The target, a DNA polymerase beta domain-containing protein from Cyanophyceae, presents a site where acidic side chains sit beside nonpolar patches. A binder must cover the greasy surface while giving the carboxylates partners to replace the water they lose.

Target sequence: MDLSSDILITRLREHAPIWSERFGVRSLRMFGSWARGTATPGSDVDLLVEFEGPATARRFYGLQLFLEDLLQQPIDLVTERALREELRSSVEADAITL

Starting nanobody (VHH): QVQLVESGGGLVRPGGSLRLSCAASGSSLSIYRVGWYRQAPGKQRELVARIFPGGLTYYADSVKGRFTISRDNAKNAVYLQMNSLKPEDTAVYYCNAARSKYAEEEYWGQGTQVTVSS

The predicted pose of the binder on its target:
Amino acid sequence: MDLSSDILITRLREHAPIWSERFGVRSLRMFGSWARGTATPGSDVDLLVEFEGPATARRFYGLQLFLEDLLQQPIDLVTERALREELRSSVEADAITL
Amino acid sequence: QVQLVESGGGLVRPGGSLRLSCAASGSSLSIYRVGWYRQAPGKQRELVARIFPGGLTYYADSVKGRFTISRDNAKNAVYLQMNSLKPEDTAVYYCNAARSKYAEEEYWGQGTQVTVSS
């Protein structure tokens, strides 16, 4: 079975009640090659996260592990605050809200 | 702050093996994506292998099947087992730790030389 952006998005959205409540996630968006439709097998799933409060190591790491297990794909997870400013416009242009 | 120190490099004949270690201090590596990069003379630095916080791994095609990356969180270390070494593997090998390629937080070791020569 071929992995596709639609499969990743569907799986993430199906589990949104879980990852949003468990880790206090206000917003999760997918960007990068998977969002653009240019990913290859093994490409990172690039995710931009905003938490309901502080981005504690517990929330960040917990979400990281949950998503790696859920998707069985490498995850690059970055918070809104940590995102390099010069990359914001390109990230926003790709972003798909989950 | 994370400080990374590589060790385990050296001179080895083709077909031999080496095990590289990346020991960290200051902070736990468990929350970082940790990668081994290499740079040969006259070439750009390239990613060789990476291990993610949940244990997933990535390998460059040139080393797949020969190199194995592993993580020991109790020792705060990451290892690269390099088997069936070829002259083309000759390079300085660097350990890297980062949470994301889209963020500025990133740490590098000073590197360890691996030389594969008959």
């Amino acid at each position: 079975m071929d992995l596709s952006s639609d499969i990743l998005i569907t799986r993430l959205r199906e589990h949104a009640p879980i990852w949003s409540e468990r880790f206090g996630v206000r917003s999760l968006r997918m960007f990068g090659s998977w969002a653009r439709g240019t990913a290859t097998p093994g490409s990172d799933v690039d995710l931009l996260v905003e938490f309901e409060g502080p981005a504690t190591a517990r929330r960040f790491y917990g979400l990281q592990l949950f998503l790696e297990d859920l998707l069985q794909q490498p995850i690059d997870l970055v918070t809104e605050r940590a995102l390099r400013e010069e990359l914001r416009s390109s990230v926003e242009a790709d972003a798909i809200t989950l | 702050q994370v400080q990374l120190v590589e060790s385990g490099g050296g001179l080895v004949r083709p077909g031999g093996s080496l095990r590289l270690s990346c020991a960290a201090s200051g902070s736990s590596l468990s929350i970082y994506r940790v990668g081994w990069y290499r740079q040969a003379p006259g070439k750009q630095r390239e990613l060789v292998a990476r291990i993610f916080p949940g244990g997933l791994t990535y390998y460059a095609d040139s080393v797949k099947g020969r190199f194995t990356i592993s993580r020991d969180n109790a020792k705060n270390a990451v290892y690269l087992q390099m088997n069936s070494l070829k002259p083309e593997d000759t390079a300085v090998y660097y350990c890297n730790a980062a949470r994301s390629k889209y963020a500025e937080e990133e740490y590098w070791g000073q590197g360890t030389q691996v030389t594969v020569s008959s």

Residues are numbered sequentially along each chain, not by an antibody scheme. All structures and outcomes here come from computation rather than experiment.

At the start, the binder's CDR1 loop reaches target Y61, D44 and D76. CDR2 lies against the target helix bearing Y61, Q64 and E68 and the loop around P74, while CDR3 meets target D44, D46 and D76 and the nonpolar F31, V78 and L87. Each step swaps binder residues in the best design so far.

## Step 1

What does F52A+P53K do in CDR2?

The design ranks far lower than the start. Binder F52 originally rests on target P74, and binder P53 on target Y61 and Q64. The variant has no reliable docked model. Lost nonpolar packing is a plausible cause, but neither swap can be singled out.

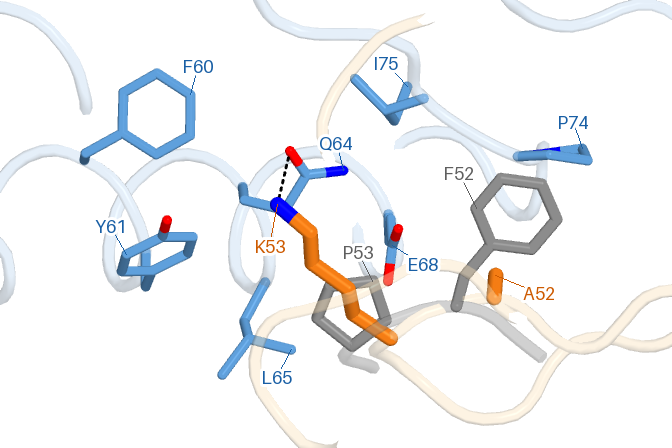
F52A+P53K near target Y61, Q64 and P74, with old side chains gray, new ones orange and target residues blue. Each close-up shows one of several predicted models, with close polar atoms joined by dashes; a bond that most other predictions lack is treated as absent in the text.

## Step 2

How does F52Y+S100G fare?

It is predicted to weaken binding greatly, and its placement is uncertain. In CDR3, S100 hydrogen-bonds to target D76 and touches target V78. Glycine removes that side chain and may loosen the loop, though the hydroxyl added at binder position 52 could also contribute.

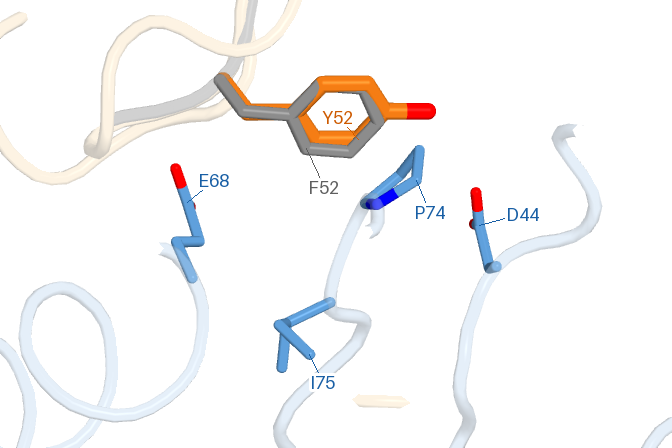
F52Y laid onto the earlier pose, near target D44, E68, P74 and I75.

## Step 3

What follows from R33Y in CDR1?

The variant ranks far lower. Arginine's salt bridges to target D44 and D76 give way to tyrosine's hydrogen bonds with target Q64 and the backbone of I75 and L77, while binder K101 gains a salt bridge to target D46. Either the lost charge or a bulky ring against the target strand may outweigh these gains.

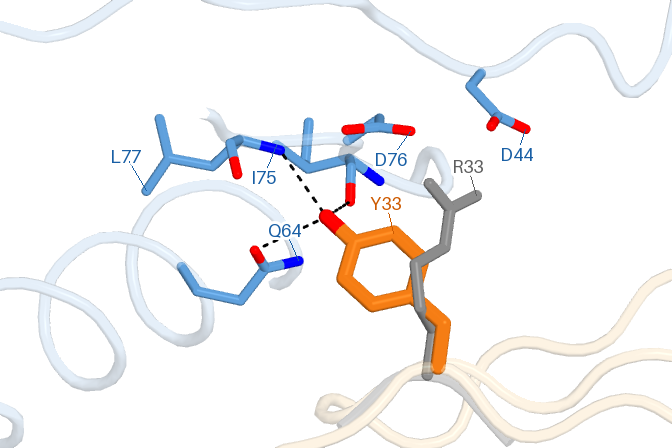
R33Y among target D44, Q64, I75, D76 and L77.

## Step 4

What is the effect of R99L+K101R in CDR3?

The pair ranks higher and becomes the best design so far. Binder R99 only grazes the target, whereas L99 packs against target F60. Binder K101 pairs with target D44, while R101 bridges target D46 and D76, losing a backbone hydrogen bond to target R84. Leucine suits an aromatic neighbor and arginine's broad head can span carboxylates, so either swap may be responsible.

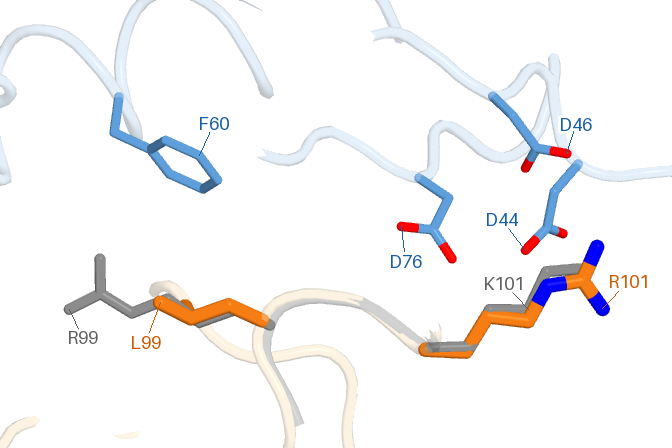
R99L+K101R with target D44, D46, F60 and D76.

## Step 5

Does S30G in CDR1 make a difference?

The ranking is essentially unchanged, and the swap is not kept. Serine and glycine both merely brush target Y61, suggesting a peripheral position.

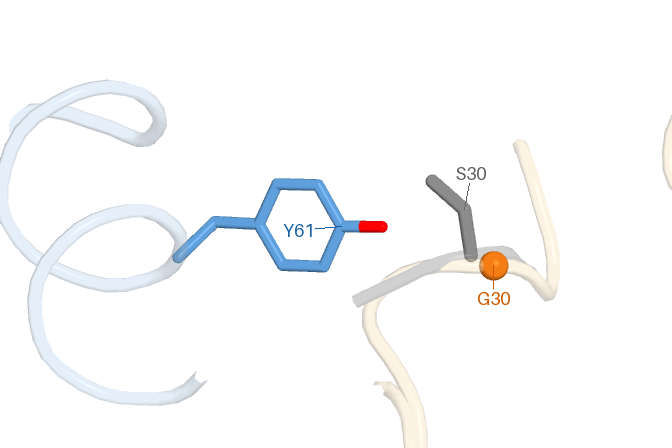
S30G beside target Y61.

## Step 6

Where does S100R+Y102F in CDR3 rank?

It ranks far lower, with no dependable pose. Binder Y102 normally nestles among target F31, V78 and L87 and hydrogen-bonds to target D46. Phenylalanine lacks the hydroxyl for that bond, and arginine may be too large for serine's place by target D76. This step cannot separate the two effects.

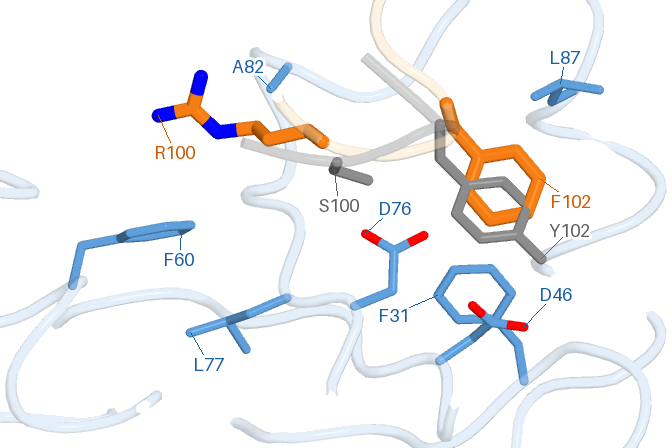
S100R+Y102F near target F31, D46, D76 and L87.

## Step 7

What comes of moving a methyl branch, with L56I in CDR2?

The swap is predicted to strengthen binding and is carried forward. Leucine touches target Q73 and P74; isoleucine keeps both and adds target E68 and Q72. Branching nearer the backbone seems to fit this junction of helix and loop more closely.

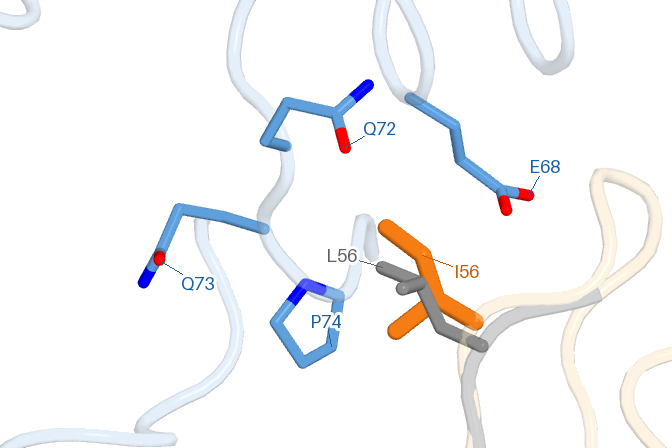
L56I against target E68, Q72, Q73 and P74.

## Step 8

How does the design respond to R33N+E104P, in CDR1 and CDR3?

It ranks higher, and both swaps stay. Binder N33 gives up the salt bridges to target D44 and D76, but binder R50 now pairs with D44, and the backbones of binder G55 and I56 gain hydrogen bonds to target E68. Binder P104 makes little contact, yet removes a negative charge close to target E86. Relieved repulsion and a resettled CDR2 could both help, although neither swap is tested alone.

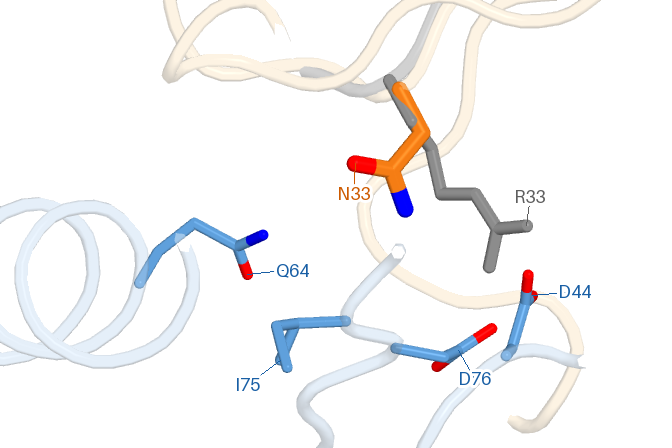
R33N near target D44, Q64, I75 and D76.

## Step 9

What happens with R50F+F52Y in CDR2?

Predicted binding weakens. Binder F50 loses the salt bridge to target D44 and finds no lasting contact. Binder Y52 hydrogen-bonds to D44 instead, but the backbone bonds from binder G55 and I56 to target E68 disappear. A neutral hydroxyl may be poor compensation for these losses.

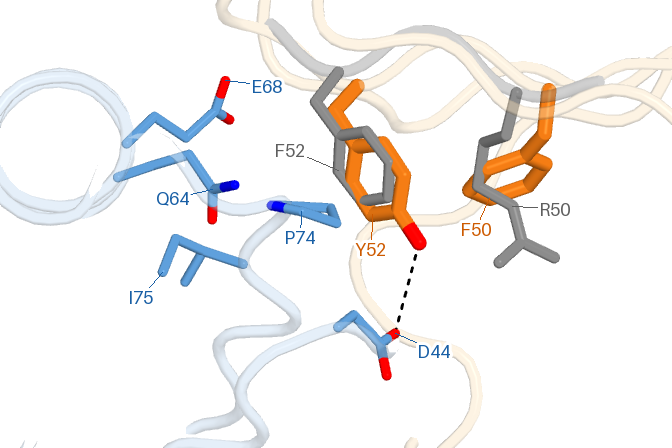
R50F+F52Y with target D44, E68, P74 and I75.

## Step 10

How does L99V+S100N in CDR3 compare?

It ranks far lower and cannot be placed with confidence. In the best design so far, L99 only skims target D76 and L77, while S100 hydrogen-bonds to D76. Asparagine may not fit serine's space, though valine could also disturb the loop.

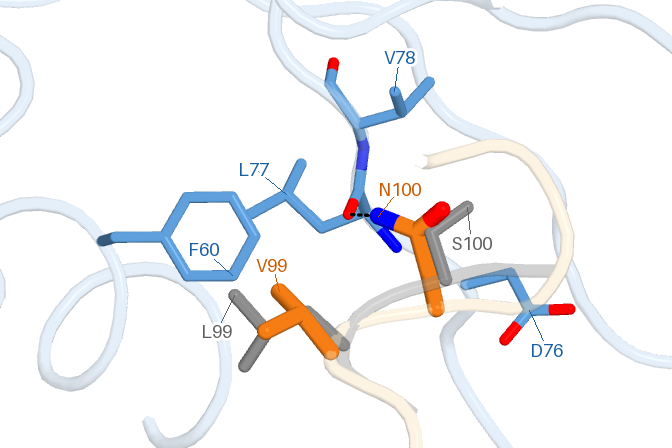
L99V+S100N near target F60, D76, L77 and V78.

## Step 11

What does Y102P do to CDR3?

It is predicted to weaken binding sharply, leaving no trustworthy pose. Binder Y102 packs against target F31, V78 and L87 and shares a backbone hydrogen bond with target R84. Proline is short, constrains the chain and has no amide hydrogen, so it probably compromises both roles.

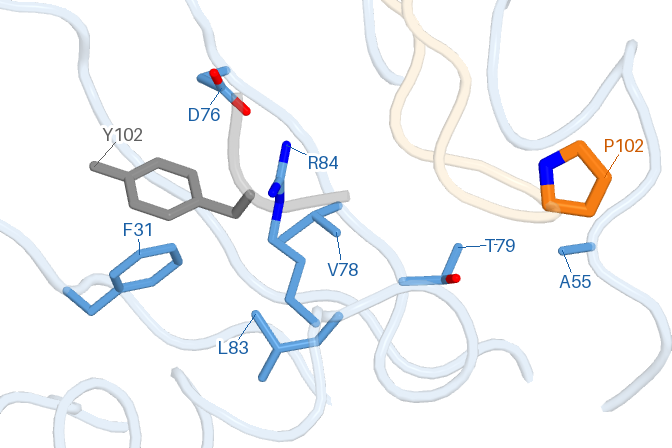
Y102P laid onto the earlier pose, near target F31, V78 and R84.

## Step 12

And Y102M, at the same position?

This variant ranks about the same, so tyrosine stays. Methionine loses the hydrogen bond to target D46 but keeps the packing on target F31, V78 and L87 and the backbone bond to R84. Binder R101 also gains a backbone bond to target R84. Nonpolar bulk on an ordinary backbone appears to matter more here than the ring or hydroxyl.

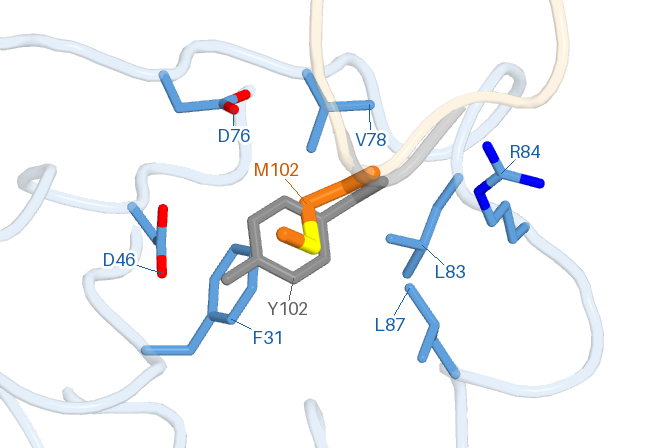
Y102M among target F31, D46, V78, R84 and L87.

## Step 13

What is the result of S30G+R101K?

Predicted binding hardly changes, and neither swap is adopted. Binder position 30 still just brushes target Y61. Binder R101 by now reaches target D44, D46 and D76, whereas lysine retains only the D44 salt bridge and the backbone bond to D76. Either cation seems adequate, which cautions against crediting arginine alone for step 4.

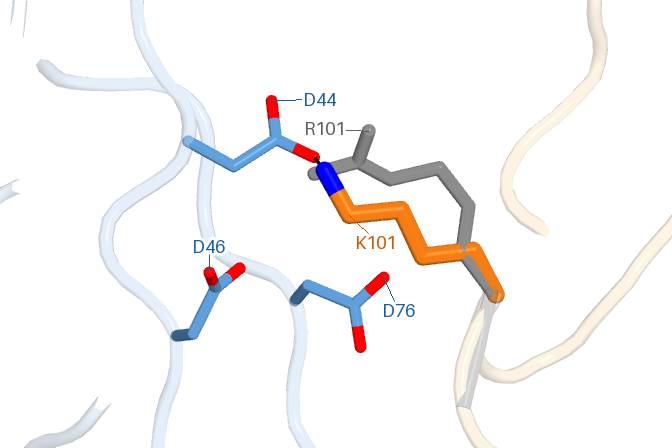
R101K facing target D44, D46 and D76.

## Step 14

How does F52T+Y102L, replacing two aromatic residues, turn out?

It ranks about level with the best design so far and is not retained. Binder L102 preserves tyrosine's packing and its backbone bond to target R84. Binder T52 still touches target P74 and adds a hydrogen bond to target E68. Together with a new backbone bond from binder R101 to target R84, that may offset the E68 bonds lost by binder G55 and I56.

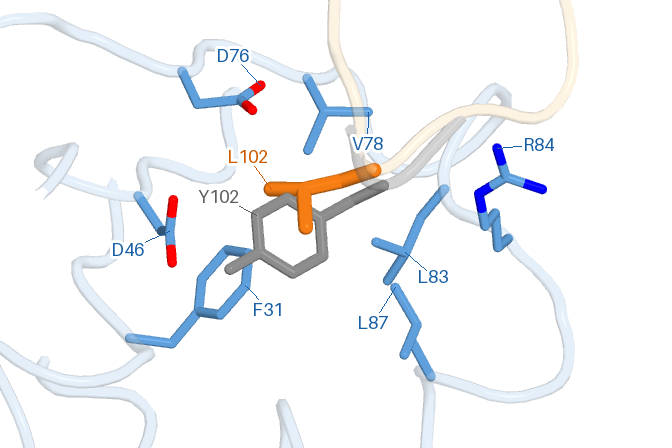
Y102L among target F31, D46, V78, R84 and L87.

## Step 15

What does the reversal I56L do in this background?

The design ranks lower. Leucine touches target Q72, Q73 and P74, but loses the packing on target E68, and the backbone bonds to E68 from binder positions 55 and 56 go too. In line with step 7, isoleucine seems to hold this part of CDR2 against the glutamate.

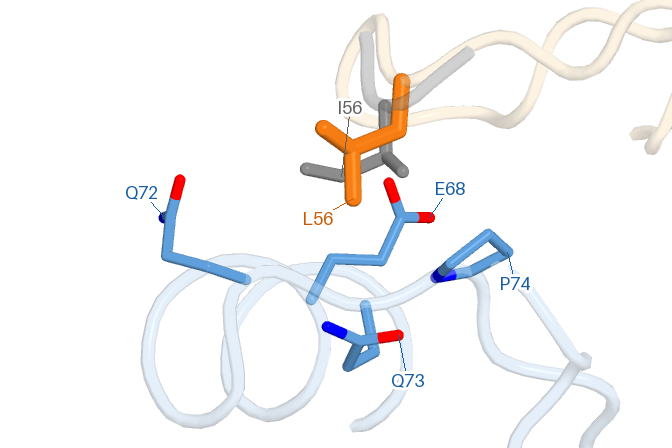
I56L against target E68, Q72, Q73 and P74.

## Step 16

Where does G54E+L99R, in CDR2 and CDR3, land?

It ranks far lower, without a credible docked arrangement. The backbone of binder G54 hydrogen-bonds to target E68, so glutamate would put bulk and like charge beside that partner. Since the starting design accommodates R99, G54E is the likelier cause, though it is not isolated.

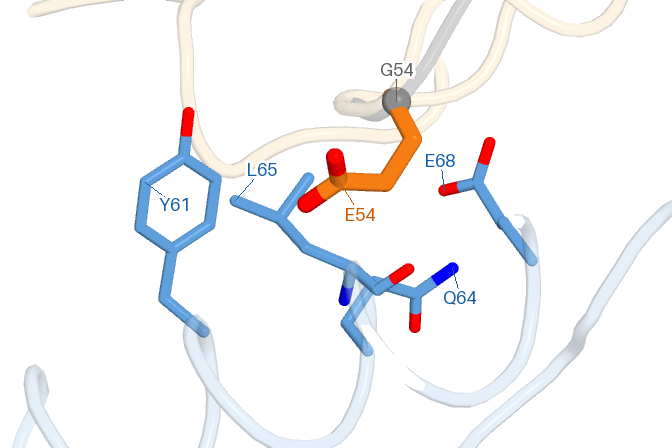
G54E laid onto the earlier pose, near target Y61, Q64, L65 and E68.

## Step 17

What about R50Y+G54D in CDR2?

Predicted binding weakens greatly, and no pose is convincing. Tyrosine cannot form binder R50's salt bridge with target D44, and aspartate again brings an acid near target E68. Both swaps make the binder more negative, which probably suits this acidic surface poorly.

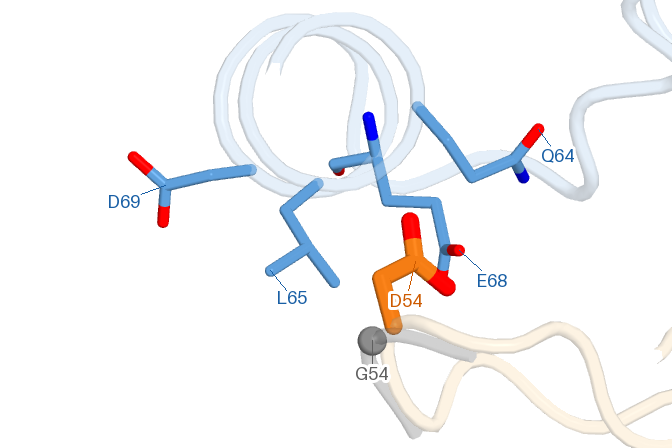
G54D laid onto the earlier pose, near target Q64, L65, E68 and D69.

## Step 18

How does F52S+P104A affect the design?

It ranks far lower. Binder S52 hydrogen-bonds to target E68 but abandons target P74 and I75, and binder G55 and I56 lose their E68 bonds. A new backbone bond from binder A104 to target A82 does not compensate. Threonine keeps the P74 contact in step 14, so that packing may be the difference, although losing proline's rigidity could also matter.

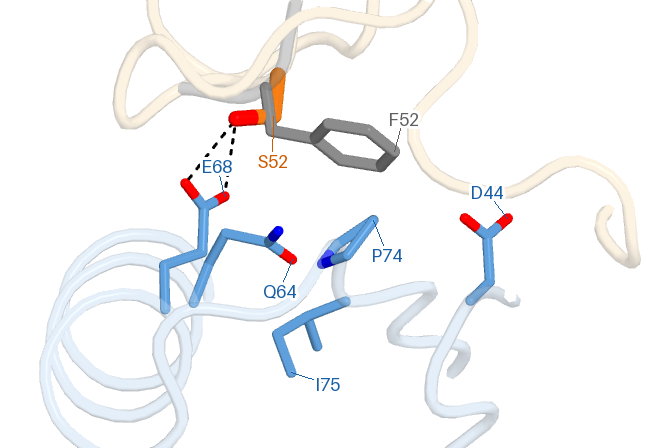
F52S near target E68, P74 and I75.

## Step 19

What does adding a side chain through G55H in CDR2 do?

The ranking barely moves, and glycine is kept. Histidine loses the backbone hydrogen bond to target E68 and only grazes that residue, suggesting that this bond alone is dispensable.

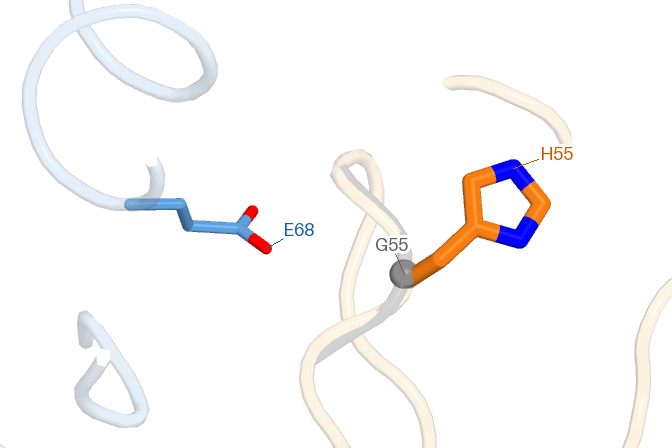
G55H beside target E68.

## What the target favors

The best design overall carries R33N+L56I+R99L+K101R+E104P, from steps 4, 7 and 8. It ranks far higher than the start, and its interface is predicted with confidence.

Final sequence: QVQLVESGGGLVRPGGSLRLSCAASGSSLSIYNVGWYRQAPGKQRELVARIFPGGITYYADSVKGRFTISRDNAKNAVYLQMNSLKPEDTAVYYCNAALSRYAPEEYWGQGTQVTVSS

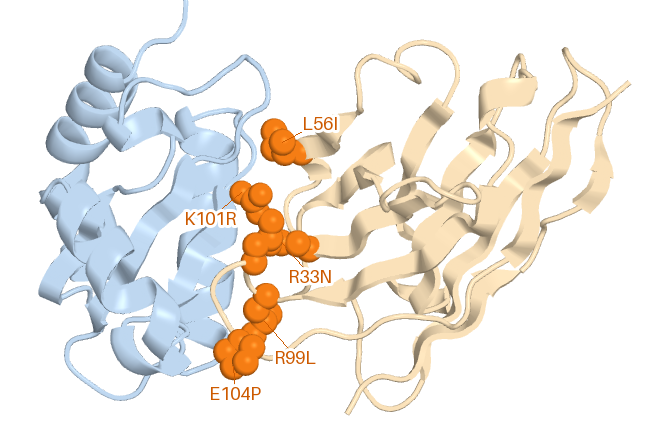
The final complex, with the target pale blue, the binder pale orange and side chains that differ from the start as orange spheres.

The predictions favor positive charge facing target D44, D46 and D76, supplied by binder R50 and by arginine or lysine at position 101. Next to it, they favor the small S100, hydrogen-bonded to target D76, and a sizable hydrophobic residue at binder position 102 against target F31, V78 and L87. Tyrosine, methionine and, in a paired swap, leucine all serve there.

Along the target helix and loop, the favored binder keeps I31 and P53 on target Y61, a side chain at position 52 that reaches target P74, and G54 and I56 with their backbones bonded to target E68. Binder positions 30 and 55 tolerate the swaps tried.

The predictions argue against proline at binder position 102, tyrosine at 33 and leucine at 56. With less certainty, because the evidence comes from paired swaps, they also discourage acids at 54 and 104, very small residues at 52, and replacing R50 or S100.